Mutating a nanobody against ribosomal protein bS6

The target is the bacterial small ribosomal subunit protein bS6.

Target sequence: MPLYETMLIARQDLSPAQVDELAAGYAKIITDGDGTVLKTDNWGLKTLGYRIQKNKKGHYVLFNFDTQSPALLEMERLMRLSEDVLRYISVKVDAFAVEEEEPETTDEKKEAA

Starting nanobody, numbered sequentially rather than by an antibody scheme: QVQLVESGGGLVQAGGSLRLSCAASRRTLSNYAMAWFRQAPGKEREFVAKIQPLIDLTTYGDSVKGRFTISRDKGKNTVYLQMDSLKPEDTAVYYCAAAGPFIKRVRESNVDYWGQGTQVTVSS

Co-folded model of the target and the binder:
């Protein structure tokens, strides 16, 4: 079973509810294609290193998928067409990145030395 | 198998500037999250800065925000840390680190490769 990490960067103007709805829609494409969505992690609104389509910030959402490539490719095709998606990147992985649990605060303040 | 080599450390007076480099011996840095950590004597290793070029994200520790800038050289396997307005409190061994491309927070436990470190000493 192939494993993928996918980062979605959505336009700044979306509300948190709209970001959740967008993420759920893409997750459904994977499950409709007989894949499994193992994780959806909303990193929140983050400052971009450079502007994308006049956005200074973007909503970062990380997905962990266990899916065959046809479902992933269909999801990516729809992401490419969306006016709400600034950028997406999928990486095939052997194992998902390990993350430690943190309270909700400013993300920059939570990175340990 | 990535080897990271830091350079550019040294002695500098307070208020001065220094630029650290971290060169990878092999494989491109373009997919890695790259970070700088520092460790002063008797203290724990502290996060300084991170760059994630694949997702266009940079992050800074609170103590260096506004004074330090992390960057990388396009087409080379080198990450830089520009350190301005240096203070004696910035005295430490600075370490380069590499981790996976989509790491939310870089910690010692999730770093894949470490450099050997370079000494920075800021005199008053």

All structures and outcomes here are computed predictions, and none has been confirmed by experiment.

Design 1 makes four mutations in CDR3 of the starting nanobody, the first parent: phenylalanine 102 to leucine, lysine 104 to asparagine, arginine 105 to asparagine and asparagine 110 to aspartate. Predicted binding is much weaker. In the parent, Phe102 lies on a largely hydrophobic patch of the target's strands, while Lys104 and Arg105 form salt bridges with target Asp41 and Asp107, respectively. The variant has no reliable pose. Losing positive charge may matter, but the mutations cannot be separated here.

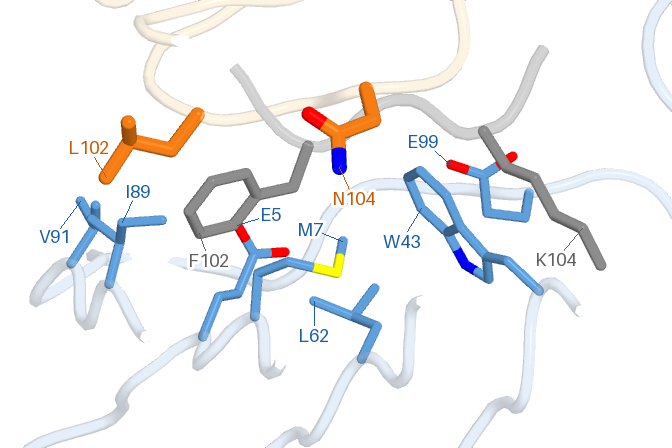
Phenylalanine 102 to leucine and lysine 104 to asparagine on the parent's pose, with old side chains gray, new ones orange, and target residues including Met7, Trp43 and Leu62 blue. Throughout, dashed lines are the polar contacts of just the one model drawn; some don't hold up in repeat predictions, and the text doesn't count them.

Design 2 changes lysine 104 to arginine and is strongly disfavored by the calculation. The lysine pairs with target Asp41 and rests against target Trp43. Arginine keeps the charge, yet the nanobody can no longer be placed with confidence, which suggests that charge alone is insufficient in this parent.

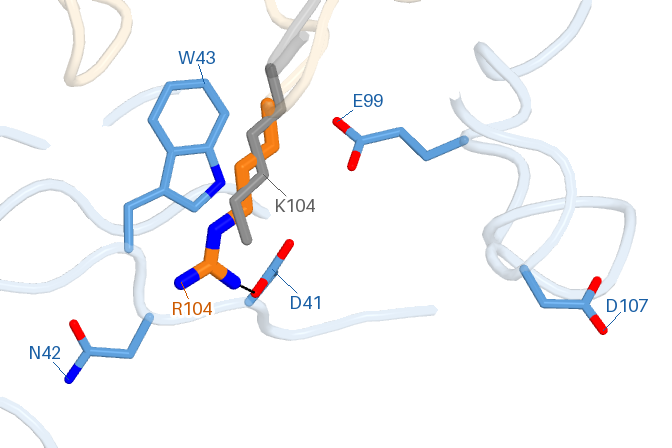
Lysine 104 to arginine, with target Asp41, Asn42, Trp43, Glu99 and Asp107.

Design 3 takes phenylalanine 102 to leucine alone. It is predicted to improve binding and becomes the parent. Leucine keeps the contacts with target Glu5, Met7, Leu62 and Val91, giving up the one with Ile89. Elsewhere, nanobody Arg107 comes near the similarly charged target Lys110. Neither change explains the gain, though a smaller aliphatic side chain may settle more easily on the strands.

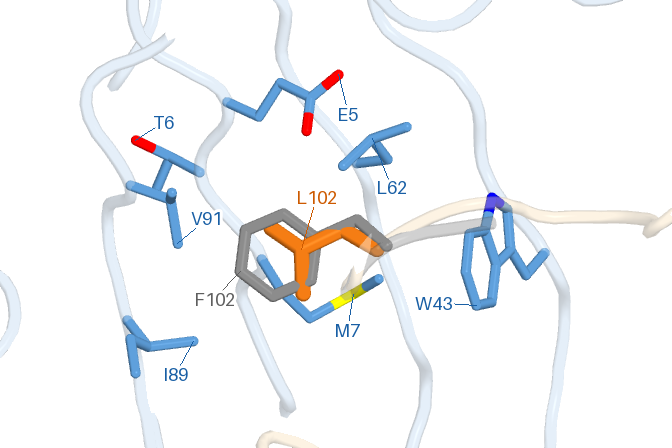
Phenylalanine 102 to leucine, with target Glu5, Met7, Leu62, Ile89 and Val91.

Design 4 combines threonine 28 to isoleucine in CDR1, leucine 57 to isoleucine in CDR2, and lysine 104 to leucine and valine 106 to isoleucine in CDR3. It scores far below the parent, with no dependable pose. In the parent, Thr28 makes no lasting contact, Leu57 touches target Trp43 and Lys46, and Val106 has a backbone hydrogen bond to target Glu111. Removing the Lys104 salt bridge is one possible cause among several.

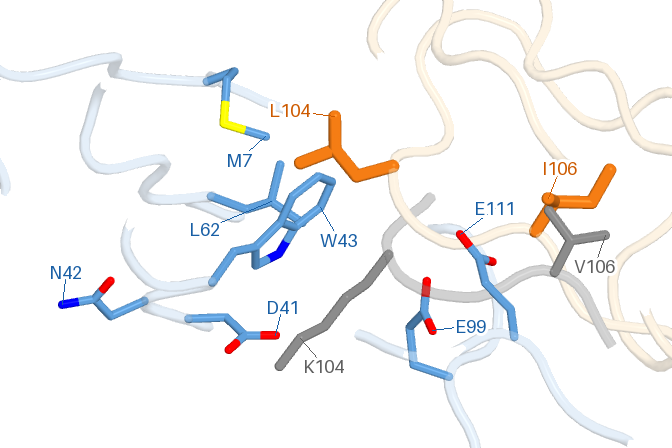
Lysine 104 to leucine and valine 106 to isoleucine on the parent's pose, with target Asp41, Trp43, Glu99 and Glu111.

Design 5, arginine 105 to leucine, is predicted to be strongly deleterious. In this parent, Arg105 lies against Glu111 and Ala113 in the target's acidic tail. With leucine, the binding mode is unresolved. A hydrophobic side chain is plausibly a poor partner for such a charged segment.

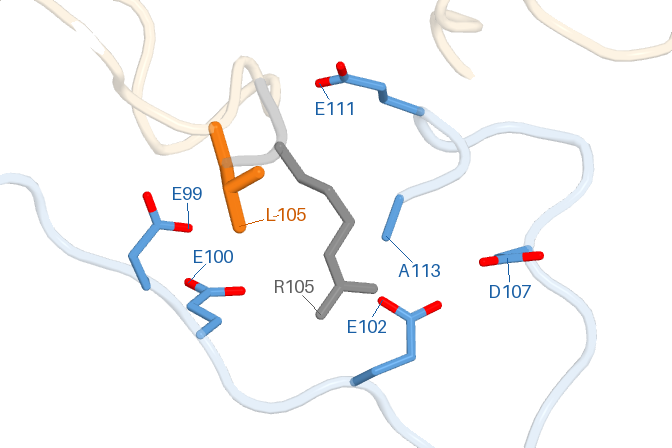
Arginine 105 to leucine on the parent's pose, with target Asp107, Glu111 and Ala113.

Design 6 changes only lysine 104 to leucine, and predicted binding is much weaker. The parent's lysine contacts target Asp41 and Trp43 and makes a backbone hydrogen bond to Glu99. The variant adopts a different pose, with Leu104 against target Leu14, Gln18, Glu21, Leu22 and Asp84. The Asp41 salt bridge may therefore help orient the nanobody.

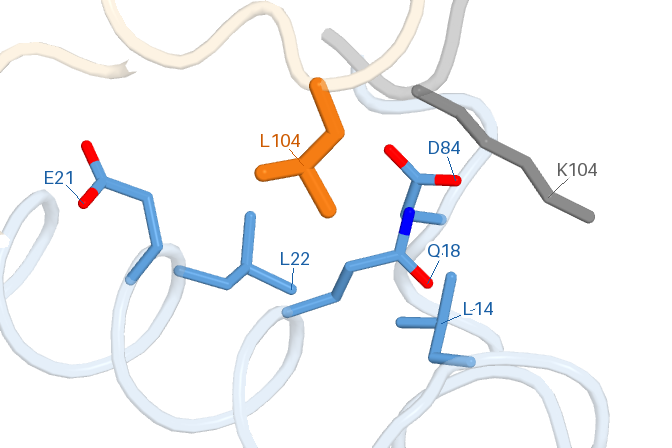
Lysine 104 to leucine, with the parent laid onto the variant's pose beside target Leu14, Gln18, Glu21, Leu22 and Asp84.

Design 7 carries leucine 54 to methionine in CDR2, plus valine 106 to glutamate, arginine 107 to tyrosine and serine 109 to arginine in CDR3. The calculation strongly disfavors it and finds no convincing pose. The mutations remove the side chains that formed a salt bridge with target Glu102 (Arg107) and a hydrogen bond with target Glu100 (Ser109). They also put an acid at 106, formerly beside target Glu111. Any of these could contribute.

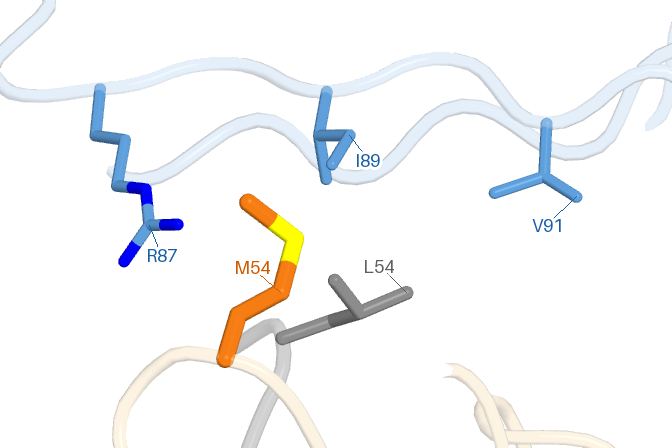
Leucine 54 to methionine on the parent's pose, with target Arg87, Ile89 and Val91.

Design 8 changes leucine 54 to phenylalanine, leucine 57 to proline, leucine 102 to glycine and arginine 105 to phenylalanine. Together these are predicted to impair binding severely, and the placement is uncertain. Glycine removes the side chain that covered target Met7, Leu62 and Val91, proline constrains the CDR2 backbone, and position 105 loses its charge. Their individual costs are unknown.

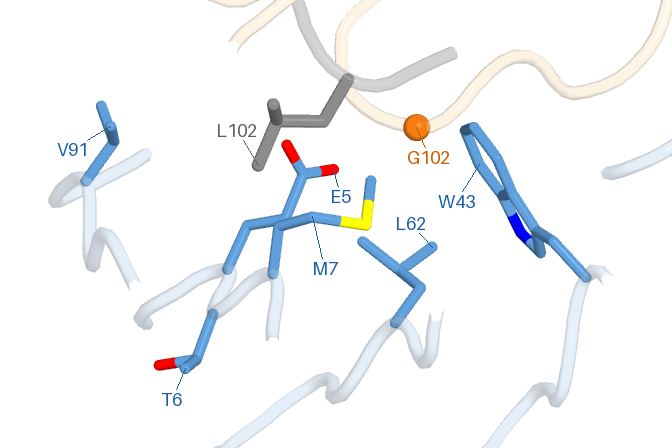
Leucine 102 to glycine, with target Glu5, Met7, Leu62 and Val91.

Design 9 introduces leucine 57 to threonine and threonine 59 to serine in CDR2, with isoleucine 103 to phenylalanine and arginine 107 to glutamine in CDR3. It scores far below the parent. The original residues touch target Trp43 and Lys46 (Leu57), Glu111 (Thr59), Ala97 (Ile103), and Glu102 and Lys110 (Arg107). Reduced packing and a lost salt bridge are plausible causes, but there is no trustworthy pose to check.

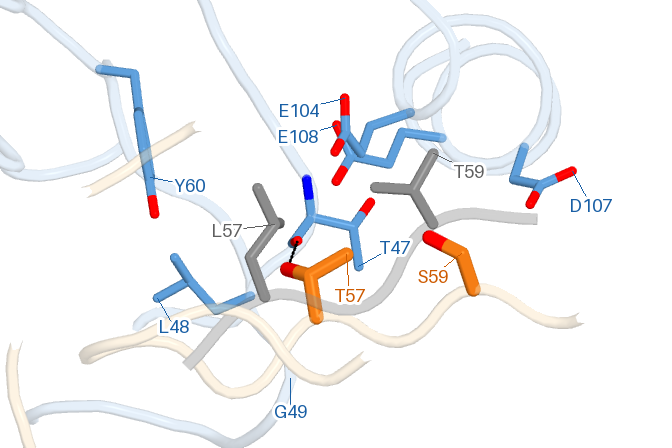
Leucine 57 to threonine and threonine 59 to serine, with target Thr47, Leu48, Gly49 and Tyr60.

Design 10, arginine 105 to lysine, is predicted to be neutral, and the parent is kept. Lysine still lies against target Glu111 but no longer reaches Ala113. Compared with the leucine result, this suggests that a long, positive side chain matters more than the Ala113 contact.

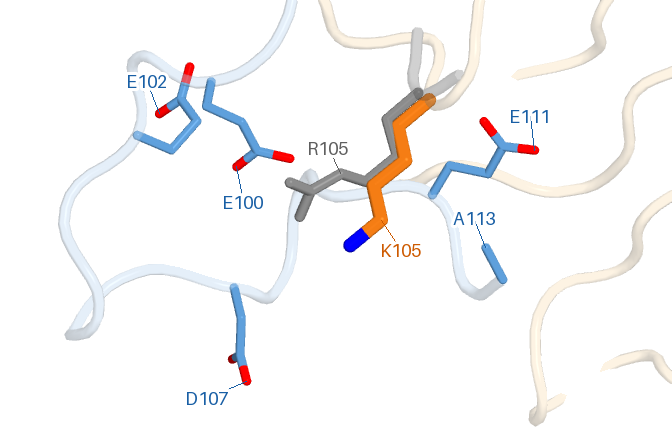
Arginine 105 to lysine, with target Asp107, Glu111 and Ala113.

Design 11 changes isoleucine 55 to phenylalanine in CDR2. Predicted binding is much weaker. Isoleucine nestles among target Met7, Trp43 and Tyr60, with a backbone hydrogen bond to Tyr60. Phenylalanine instead meets target Ile9, Ile52, Tyr60 and Arg87, and its backbone bonds to that of Gly49. Nanobody Asp56 and Leu57 also gain contacts, but these apparently cannot compensate for a rearrangement that takes position 55 away from Met7 and Trp43.

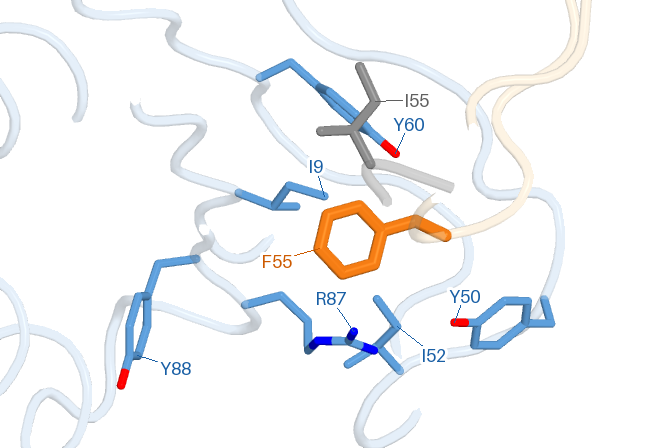
Isoleucine 55 to phenylalanine, with the parent laid onto the variant's pose beside target Ile9, Ile52, Tyr60 and Arg87.

Design 12 takes arginine 105 to serine and is predicted to be strongly deleterious. No clear pose emerges. Serine has neither the charge nor the length that arginine offers target Glu111. Since lysine is tolerated and leucine is not, this parent seems to need positive charge here, beyond mere polarity or bulk.

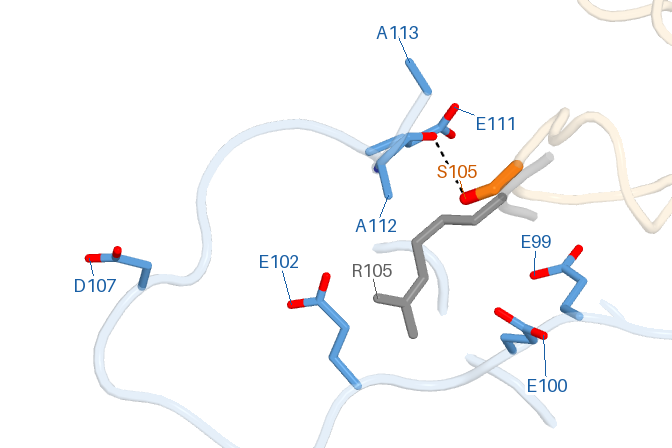
Arginine 105 to serine on the parent's pose, with target Asp107, Glu111, Ala112 and Ala113.

Design 13 combines aspartate 56 to tyrosine in CDR2 with leucine 102 to phenylalanine, arginine 105 to lysine and arginine 107 to lysine. It scores below the parent. Tyr56 trades a salt bridge with target Arg87 for a hydrogen bond and packs against target Ile9, Tyr50, Ile52 and Arg87. Phe102 regains target Ile89. However, the new lysines only graze target Glu99 and Glu100, and nanobody Phe47 and Lys50 lose target Glu111. With an earlier beneficial mutation also reversed, the tyrosine's own effect is unclear.

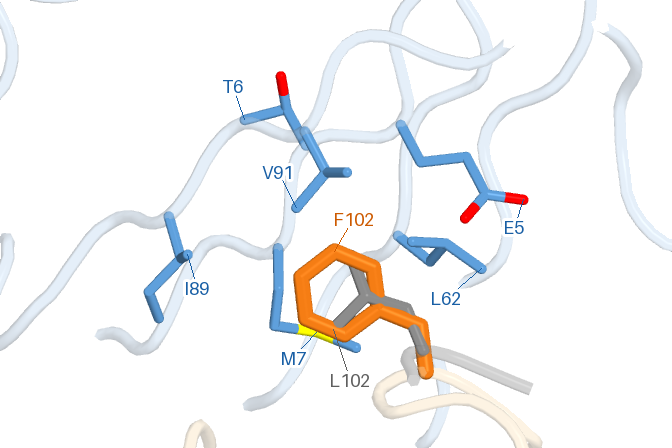
Leucine 102 to phenylalanine, with target Glu5, Met7, Leu62, Ile89 and Val91.

Design 14, aspartate 56 to asparagine, is strongly disfavored by the calculation. The parent's aspartate pairs with target Arg87, leans on Tyr50 and shares a backbone hydrogen bond with Gly49. Asparagine has a similar shape without the charge, and yields no reliable pose. It may give up the salt bridge while offering nothing in exchange.

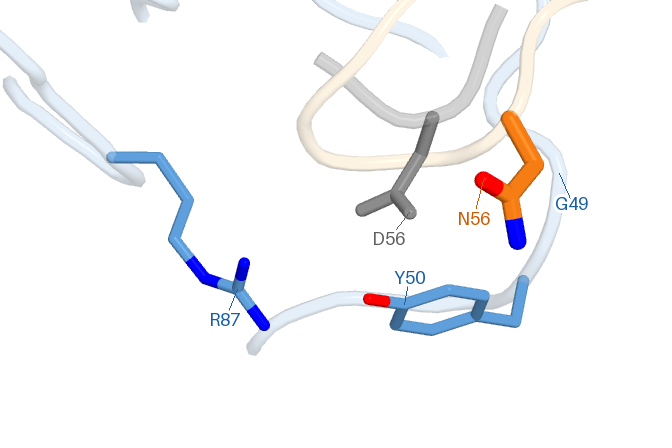
Aspartate 56 to asparagine, with target Gly49, Tyr50 and Arg87.

Design 15 changes aspartate 56 to glutamine and is predicted to impair binding greatly. The complex is again poorly defined. Extra reach apparently does not let a neutral amide replace the charge pairing with target Arg87.

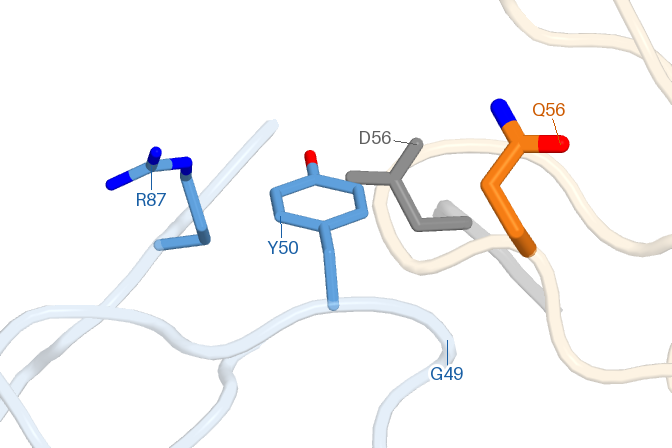
Aspartate 56 to glutamine, with target Gly49, Tyr50 and Arg87.

Design 16 changes aspartate 56 to isoleucine. Predicted binding is stronger, and this becomes the parent, carrying Ile56 and Leu102. Isoleucine keeps the backbone bond to target Gly49, packs against Gly49, Tyr50, Ile52 and Arg87, and adds a backbone hydrogen bond to Tyr60. Nanobody Leu57 and Pro101 also gain contact with target Tyr60 and Val91, respectively. The salt bridge thus seems dispensable when well-fitted hydrophobic packing takes its place.

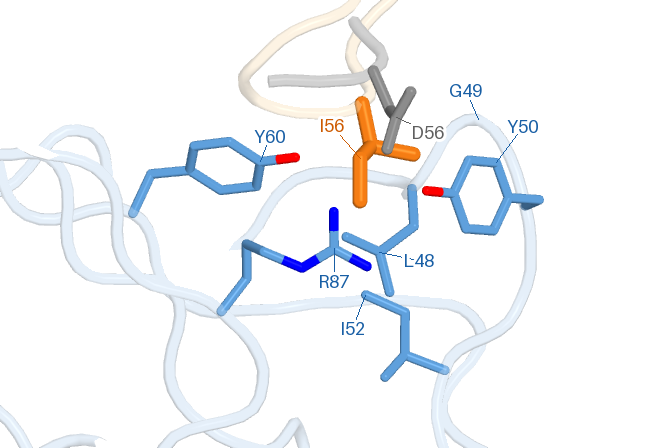
Aspartate 56 to isoleucine, with target Gly49, Tyr50, Ile52, Tyr60 and Arg87.

Design 17, isoleucine 56 to methionine, scores far below the new parent. Methionine retains target Tyr50, Ile52 and Arg87 and the backbone bond to Gly49, but loses the packing against Gly49 and the hydrogen bond to Tyr60. Hydrophobicity alone appears insufficient, and isoleucine's compact, branched shape may fit this target loop better than a flexible chain.

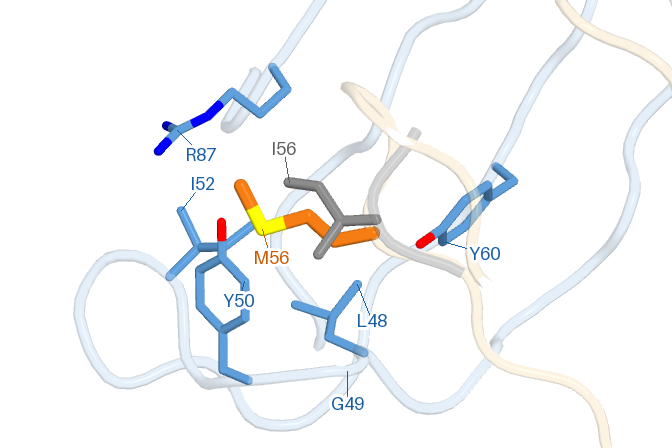
Isoleucine 56 to methionine, with target Gly49, Tyr50, Ile52, Tyr60 and Arg87.

Design 18 combines asparagine 31 to arginine in CDR1, threonine 58 to tryptophan in CDR2, and lysine 104 to arginine and aspartate 112 to leucine in CDR3. The set is predicted to be beneficial and is kept. Trp58 rests on target Gly49 and Tyr50, where threonine had no persistent contact, and nanobody Ile56 now reaches target Leu48. Arg104 preserves the salt bridge to target Asp41 and the packing on Trp43. It loses the backbone bond to target Glu99 and gains a hydrogen bond to the Trp43 backbone, although it approaches the positive Lys46. Positions 31 and 112 have no stable target contact before or after. No single mutation can take the credit, and arginine at 104 was strongly disfavored alone in the starting nanobody, so its effect may depend on context.

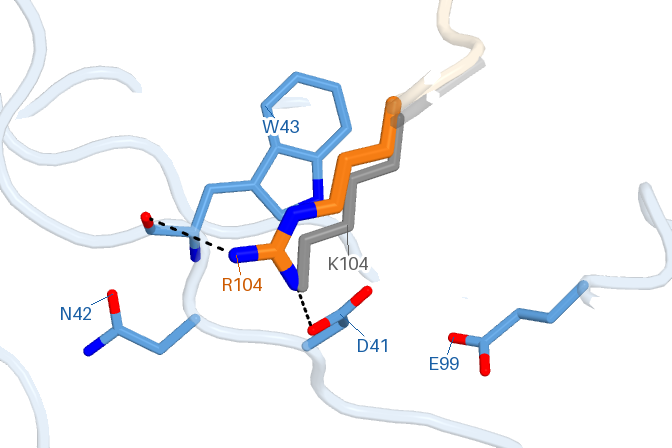
Lysine 104 to arginine, with target Asp41, Asn42, Trp43 and Glu99.

Design 18 is the best overall, with a confidently modelled interface and much stronger predicted binding than the start. It differs from the start by Arg31, Ile56, Trp58, Leu102, Arg104 and Leu112.

Final sequence: QVQLVESGGGLVQAGGSLRLSCAASRRTLSRYAMAWFRQAPGKEREFVAKIQPLIILWTYGDSVKGRFTISRDKGKNTVYLQMDSLKPEDTAVYYCAAAGPLIRRVRESNVLYWGQGTQVTVSS

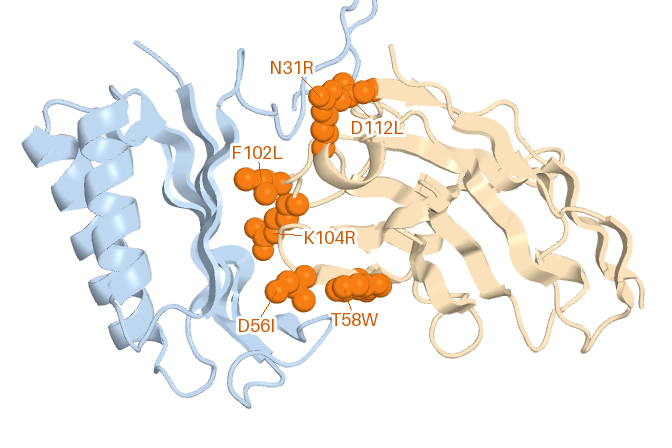
The whole final complex, with the target pale blue, the nanobody pale orange and side chains that differ from the start as orange spheres.

Against bS6, the predictions favor a hydrophobic CDR2 with closely fitted shapes. Isoleucine at 55 sits among target Met7, Trp43 and Tyr60, and isoleucine at 56 fits the target loop from Leu48 to Ile52, both supported by backbone hydrogen bonds. Leu57 and Trp58 extend this surface, though neither is tested alone. In CDR3, the predictions favor leucine over phenylalanine at 102, facing target Met7, Leu62 and Val91, with Pro101 alongside. They also favor a positive residue at 104 to pair with target Asp41: lysine, or arginine in the company of the other final mutations.

The predictions argue against phenylalanine at 55, neutral amides or methionine at 56, and leucine at 104. They also favor keeping arginine or lysine at 105 over leucine or serine, although contacts with the target's acidic tail are absent from the final modelled interface.